Target, a DUF5666 domain-containing protein from Planctomycetota: MSDAPIITGPKSVGVLNKEDDGMVTLKVPGTDYQFKLVPKGETTSSNGEMISGIISAQAERVDVITAGGKFVEPVYGRPRRVQGMITGGDVAANVIIVNAGGAVVHAKLMDLQKAGDFMIGQNVSFDVKPGSTFELSK

Starting nanobody, numbered sequentially along the chain: QVQLQESGGGLVQAGGSLRLSCAASGNILRKYGMGWYRQAPGKEREFVAAILISGSTNYADSVKGRFTISRDNAKNTVYLQMNSLKPEDTAVYYCASGLNQYWGQGTQVTVSS

This is the structural model for those sequences.
């Protein structure tokens, strides 16, 4: 696998590095993406190996859009804005799962929005608050 | 148990119209956005239209201007009005709740040329 990974499920993939400040960086090979995230649970550097895990974020207002690309902004650092297609979610947790191309983001909605209002296949755009997390998949 | 039941499919000539209905059991329309998907033979299921709890709607580009989704909360029913039908609209149409948590069984729409 020499190019950017194809993301088809609820997990993000990449090479994980633990930083000196206690954060982790998830680098998506074949892209410029390097996400700086708060580790959730036990995490360790993957030593160049591709691993998978869950990126979780707190969303500000989620807008349904009619067209658009899949991306996370910025490509370097903490996620600030997410745009992509809804691929799943959890109504009880008030979470939508968004395929943003280089990452899959589990976005917790503000209390005024309900995850069950959204349909899989809709394209959405939203800002995220600081403190997005990464948890290794078991 | 939540159930969604589509009806209103059938055979129609190109240029014609159909209205699909999706009867929901329980309290589902108060809790979920609702939508329609379709699946043509040999193709993957695709999004057609959605209506949020707020009443806001959105549509796939291929059906904009021709299809209208609506809901009647008193009847616990969601509708898809399909106008100016084309042969490429031929598919099984499915009703679904938000996050596709519940699905109907589908109703066949066939548009002849």
């Amino acid at each position: 696998m020499s190019d950017a990974p194809i993301i088809t499920g609820p997990k993000s993939v990449g090479v994980l590095n633990k930083e000196d400040d206690g954060m982790v960086t998830l680098k998506v090979p074949g892209t410029d993406y390097q996400f700086k995230l708060v580790p959730k649970g036990e995490t360790t550097s993957s030593n160049g190996e591709m691993i998978s895990g869950i990126i979780s974020a707190q969303a500000e207002r989620v807008d349904v859009i009619t067209a658009g690309g899949k991306f996370v902004e910025p490509v370097y650092g903490r996620p600030r804005r997410v745009q992509g297609m809804i691929t799943g979610g959890d109504v009880a947790a008030n979470v939508i799962i968004v395929n943003a191309g280089g990452a899959v983001v589990h976005a917790k909605l503000m209390d005024l929005q309900k995850a069950g209002d959204f349909m899989i296949g809709q394209n959405v755009s939203f800002d995220v608050k600081p403190g997005s997390t990464f948890e290794l998949s078991k | 148990q939540v159930q969604l039941q589509e009806s209103g499919g059938g055979l129609v000539q190109a240029g014609g119209s159909l209205r699909l209905s999706c009867a929901a059991s329980g309290n589902i329309l108060r809790k979920y956005g609702m939508g329609w998907y379709r699946q043509a033979p040999g193709k993957e299921r695709e999004f057609v239209a959605a209506i949020l709890i707020s009443g806001s709607t959105n549509y796939a580009d291929s059906v904009k201007g021709r299809f209208t989704i609506s809901r009647d909360n008193a009847k616990n029913t969601v509708y898809l009005q399909m106008n100016s039908l084309k042969p490429e609209d031929t598919a099984v149409y499915y009703c679904a709740s938000g996050l596709n948590q519940y699905w109907g069984q589908g109703t066949q729409v066939t548009v002849s040329s």

The site centers on target residues A115 to Q122, with V91 nearby. The nanobody's G33, I53, L99 and framework Y37 hydrogen-bond to target G116, D117, F118 and I120 respectively, mostly through backbone atoms. All structures and changes in binding described here are predicted, not measured.

## G33M/I53N

The binder's G33 pairs backbone to backbone with target G116, while I53 rests on target D117. What do methionine and asparagine do here? Predicted affinity is far lower, and no reliable complex emerges. Either substitution could be responsible.

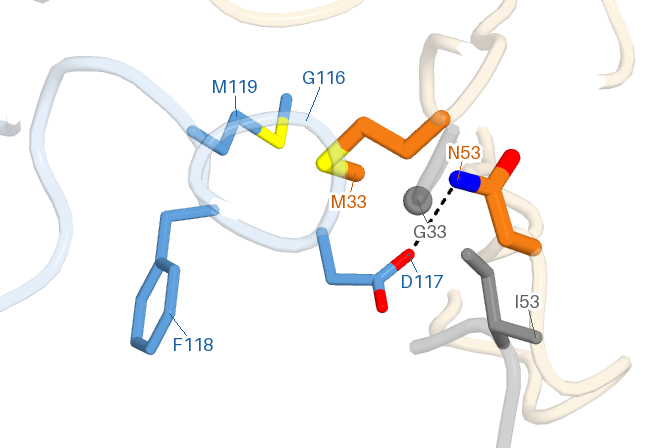
G33M/I53N near target G116 to M119, with old side chains gray, new ones orange and target residues blue. These views use one predicted model apiece and draw its polar contacts as dashes; some don't hold up in repeat predictions, and the text doesn't count them.

## Y32N/S97I

In the binder, Y32 lies against target V91 and G116, and S97 grazes target M119. How does this double mutant fare? It brings a predicted gain and becomes the working design. N32 only brushes target G116 and D117, and I97 still just grazes M119. However, binder L52 now meets target V64, and binder L99 adds target G88 and M119, so the benefit may be indirect.

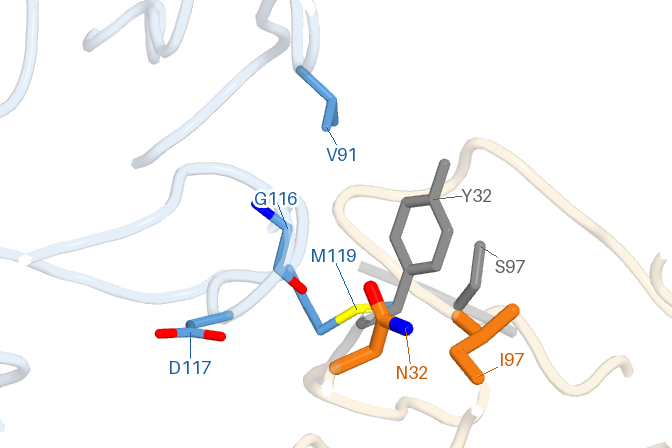
Y32N/S97I with target V91, G116, D117 and M119.

## I97P

Can proline stand in for binder I97, which only skims target M119? The predicted loss is large. The light touch remains, but binder A50, L52 and L99 lose contact with target Q122, V64 and M119 respectively, although binder F47 picks up M119. Proline lacks a backbone NH and may distort the base of CDR3.

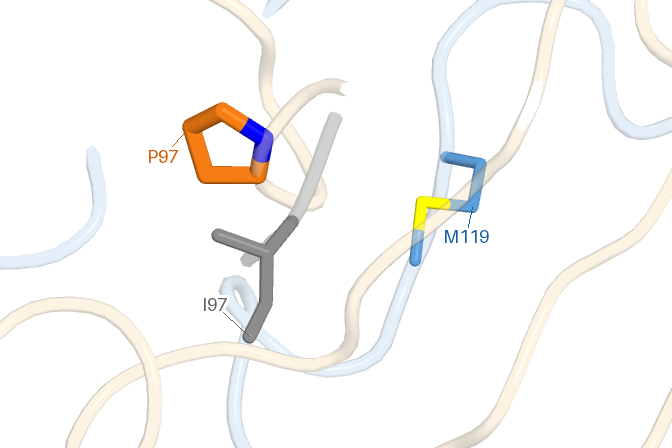
I97P beside target M119.

## N100I

Binder N100 sits against target I120 and hydrogen-bonds to its backbone. Would a hydrophobic side chain suit that neighbor? Predicted binding is sharply reduced, with no dependable placement on the target. Isoleucine's side chain cannot hydrogen-bond, which may be the cost.

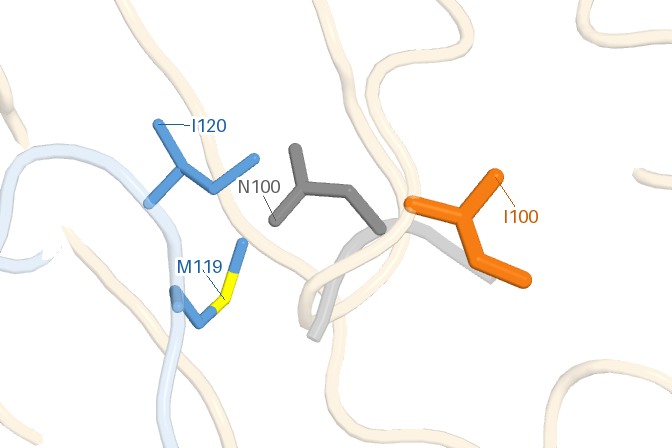
N100I with target M119 and I120.

## N100Y

What about tyrosine, which carries a hydroxyl, in place of the same asparagine beside target I120? It too is predicted to be very damaging, and the complex is again uncertain. Both results suggest that the backbone of I120 needs a short polar partner.

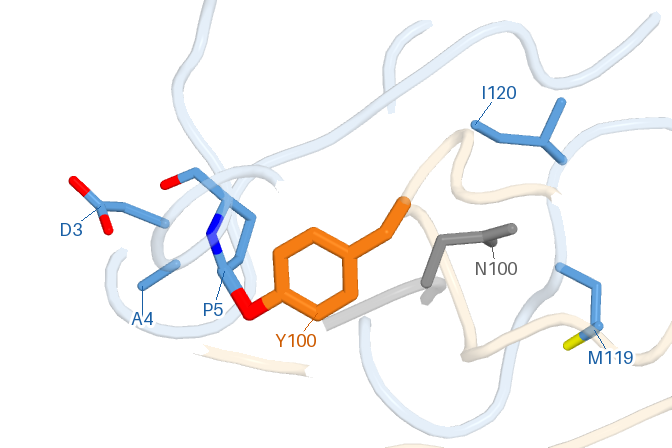
N100Y with target D3, A4, P5, M119 and I120.

## N32D

Binder N32 lightly touches target G116 and D117. What happens when it takes a negative charge? The substitution is predicted to boost binding and joins the working design. D32 sits near the like charge of target D117, and binder L52 and I53 no longer press against D117. These contacts do not explain the gain.

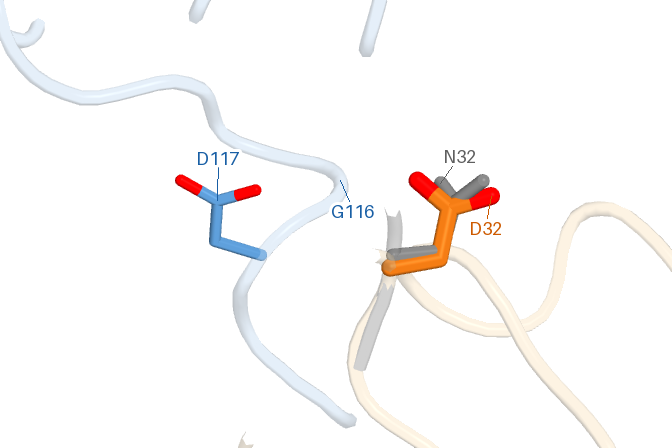
N32D near target G116 and D117.

## I97S

Binder I97 still makes only glancing contact with target M119. Does restoring serine matter? Predicted affinity is much lower. Some contacts form around target G116 and D117, but binder L99 leaves M119 and binder N58 loses its hydrogen bond to the backbone of target I65. This isolates a contribution from isoleucine, which probably supports the shape of CDR3.

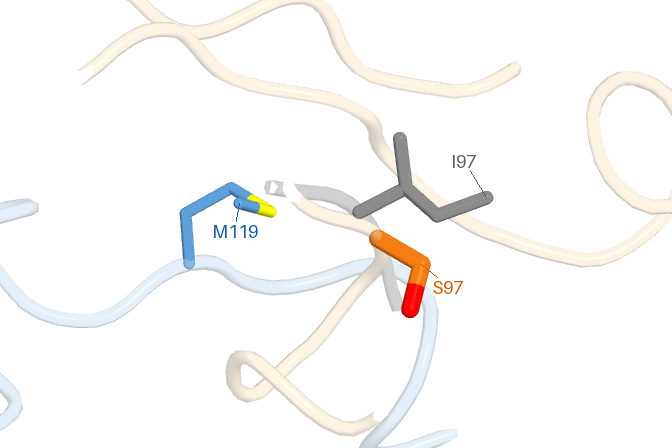
I97S beside target M119.

## D32G/G33N

Binder D32 lies near target D117, and G33 bonds to target G116. What if the glycine moves back one place and asparagine follows it? The result is a large predicted loss. The nanobody docks differently, with N33 against target M119 and bonded to the backbone of I120. The new contacts apparently cannot replace the original arrangement.

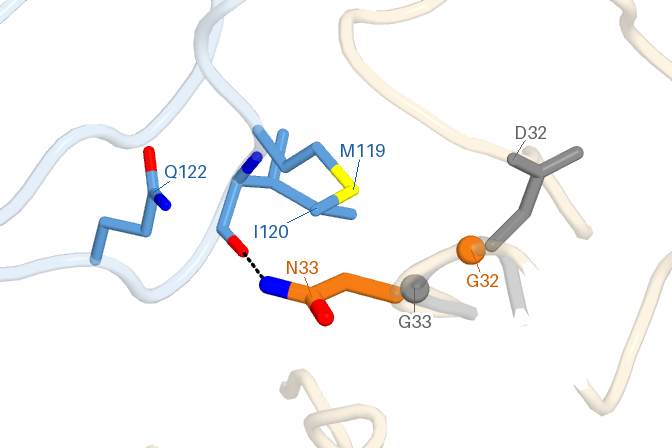
D32G/G33N with target M119, I120 and Q122, the old binder laid onto the new pose.

## G33V

Can binder G33's backbone bond to target G116 accommodate a valine? This substitution alone is predicted to diminish binding greatly, leaving no convincing complex. The two backbones probably approach too closely to admit a branched side chain.

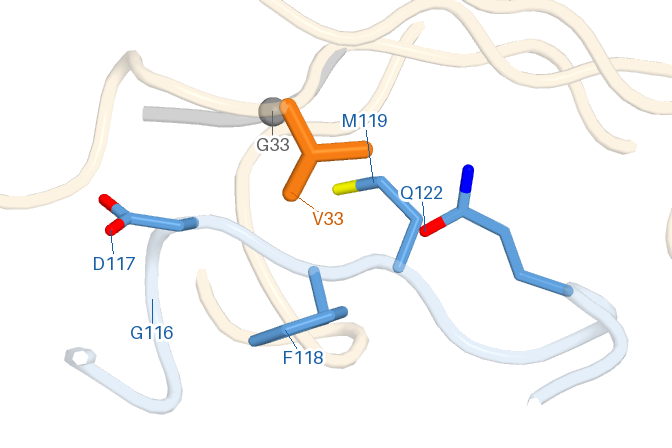
G33V laid onto the earlier design's pose, with target G116 to M119 and Q122.

## N58S/A96I

Binder N58 hydrogen-bonds to target Q122 and the backbones of I65 and N123, while A96 skims target M119. How does shrinking one and enlarging the other turn out? Predicted binding is heavily reduced. The nanobody shifts, putting S58 against target M85 and I96 against target I120, and the bond between binder G33 and target G116 disappears. Lost hydrogen bonds, added bulk or both could be the cause.

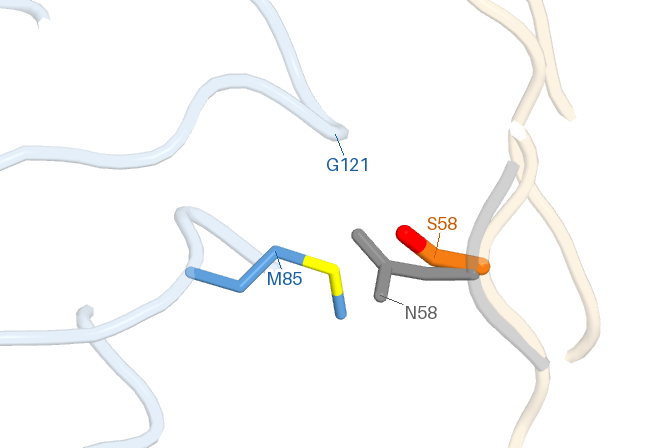
The N58S substitution with target M85 and G121, the old binder laid onto the new pose.

## R30S

Binder R30 has no lasting contact with the target. Does exchanging it for serine register? Predicted binding is essentially unchanged, and the working design keeps arginine. S30 also stays clear of the target, which likely explains the indifference, though binder D32 is no longer close to target D117.

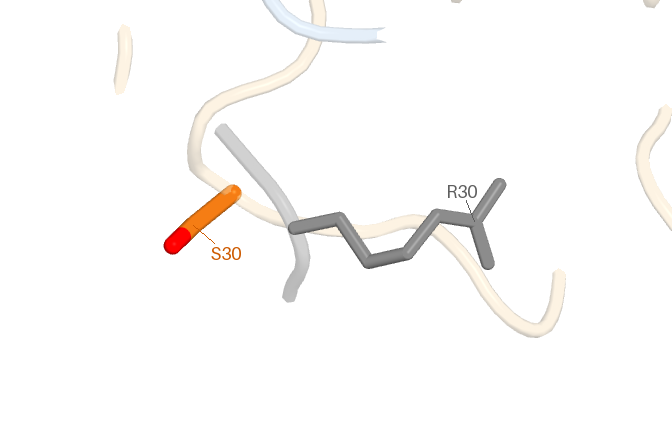
R30S, the old binder laid onto the new pose, with no target residue close enough to draw.

## L52Y/Q101W

Binder L52 contacts target V64 and Q122, and Q101 leans on target V91. How do two aromatic rings fare in their place? The mutant shows a steep predicted loss and cannot be placed with confidence. Crowding is plausible, but could come from either ring.

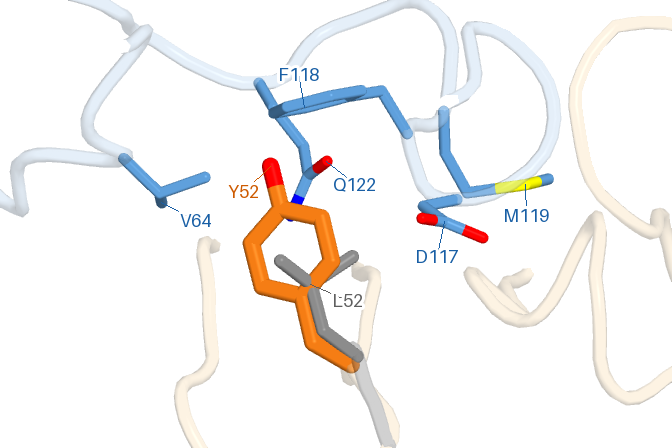
The L52Y substitution laid onto the earlier design's pose, with target V64, D117, F118, M119 and Q122.

## G98Y

Binder G98 lies just within reach of target V91, G116, F118 and M119. Is there room for tyrosine? The substitution is predicted to be highly damaging, even though the ring settles against V91 and G116. The contacts give no clear reason, but CDR3 may need glycine's small size or unusual backbone freedom.

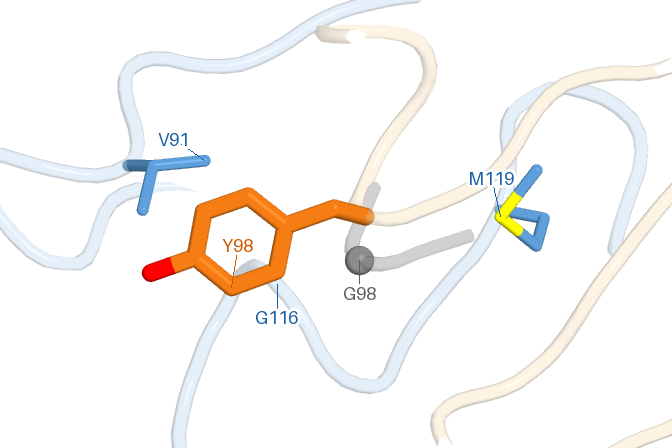
G98Y with target V91, G116 and M119.

## S56R

Binder S56 makes a faint contact with target V64. What does a long, positive side chain do there? Predicted affinity falls a long way, and no trustworthy arrangement is found. Arginine may be too large or too charged beside this hydrophobic residue.

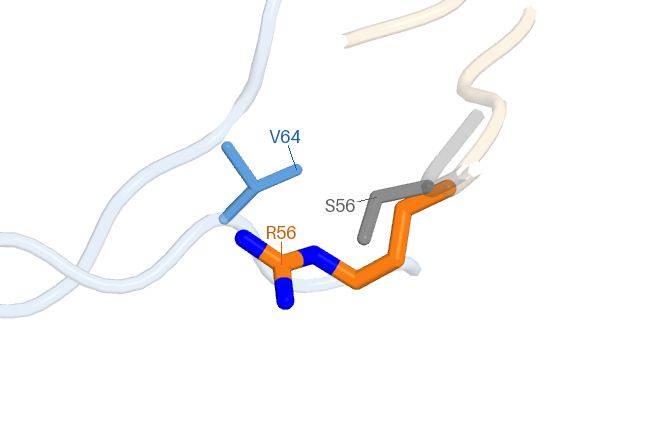
S56R laid onto the earlier design's pose, beside target V64.

## G33R

Binder G33 bonds to target G116, next door to the acidic D117. Could arginine make use of that charge? Predicted binding is drastically reduced, with no credible complex. Every mutant that replaces this glycine has a large predicted loss, pointing to a lack of space.

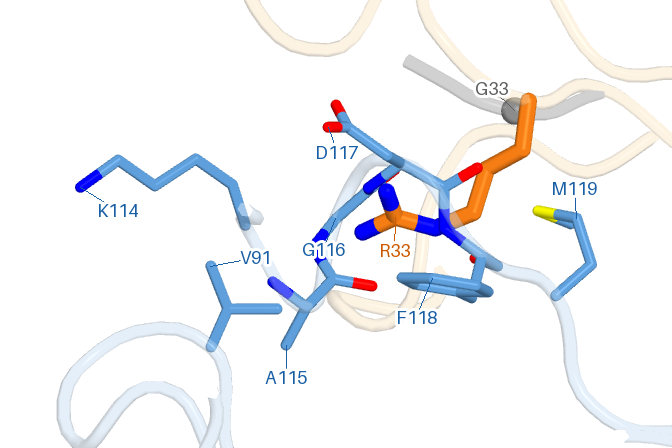
G33R laid onto the earlier design's pose, with target V91 and K114 to M119.

## L52Q

Binder L52 rests against target V64 and Q122. How does glutamine, polar and of similar size, compare? It is predicted to be advantageous and enters the working design. Q52 keeps V64 and trades Q122 for target D117, while binder I53 regains its contact and backbone hydrogen bond with D117. Binder D32 is no longer close to that charge. A slender, neutral amide probably suits a spot between a hydrophobic residue and an acid.

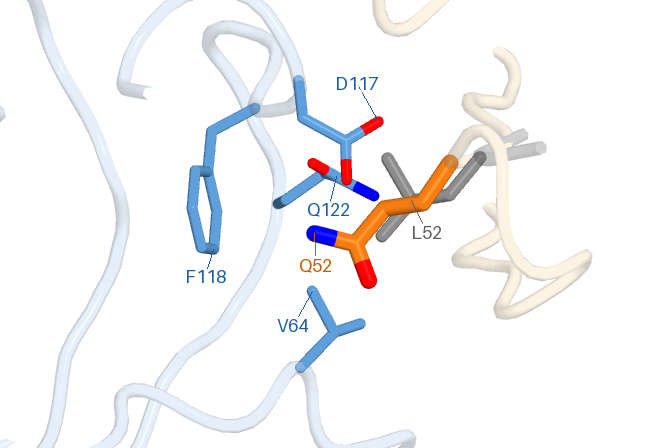
L52Q with target V64, D117, F118 and Q122.

## L99A

Binder L99 touches target G88, G89, V91, A115, F118 and M119, and pairs with the backbone of F118. What does trimming it to alanine do? The substitution is predicted to be tolerated, with about the same affinity, and leucine stays. A99 gives up the side-chain contacts and bonds to the backbone of target G116 instead. Backbone pairing may matter more here than hydrophobic coverage.

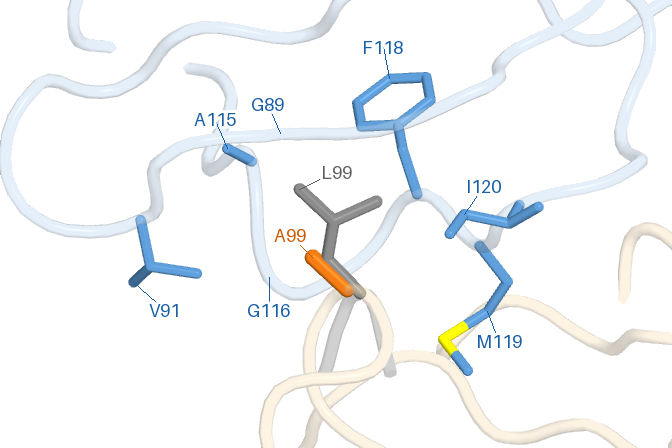
L99A with target G89, V91, A115, G116 and F118 to I120.

## What the target wants

The best design carries Y32D/L52Q/S97I, with a confidently modelled interface and far higher predicted affinity than the start.

Its sequence is: QVQLQESGGGLVQAGGSLRLSCAASGNILRKDGMGWYRQAPGKEREFVAAIQISGSTNYADSVKGRFTISRDNAKNTVYLQMNSLKPEDTAVYYCAIGLNQYWGQGTQVTVSS

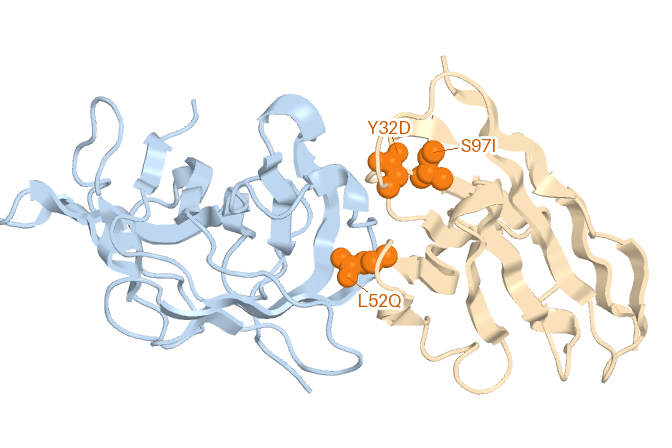
The final complex, with the target pale blue, the binder pale orange and side chains that differ from the start as orange spheres.

The predictions favor a binder that fits closely along target G116 to Q122 and hydrogen-bonds to its backbone. Binder G33 and L99 pair with target G116 and F118, and the backbone of binder I53 bonds to target D117. Binder Y37 and N100 both engage the backbone of target I120, while binder N58 reaches target I65 and Q122. Positions 37, 53 and 58 are never varied alone, so their case rests mainly on the modelled contacts.

Among binder side chains, the predictions favor glycine at 33 and 98, a short amide at 100 and glutamine at 52. They also prefer isoleucine at 97 and aspartate at 32, the latter for reasons the contacts leave unclear. Position 30 accepts serine, and 99 accepts alanine.

The predictions argue against bulk at 33 and 98, arginine at 56, proline or serine at 97, and hydrophobic or aromatic replacements at 100.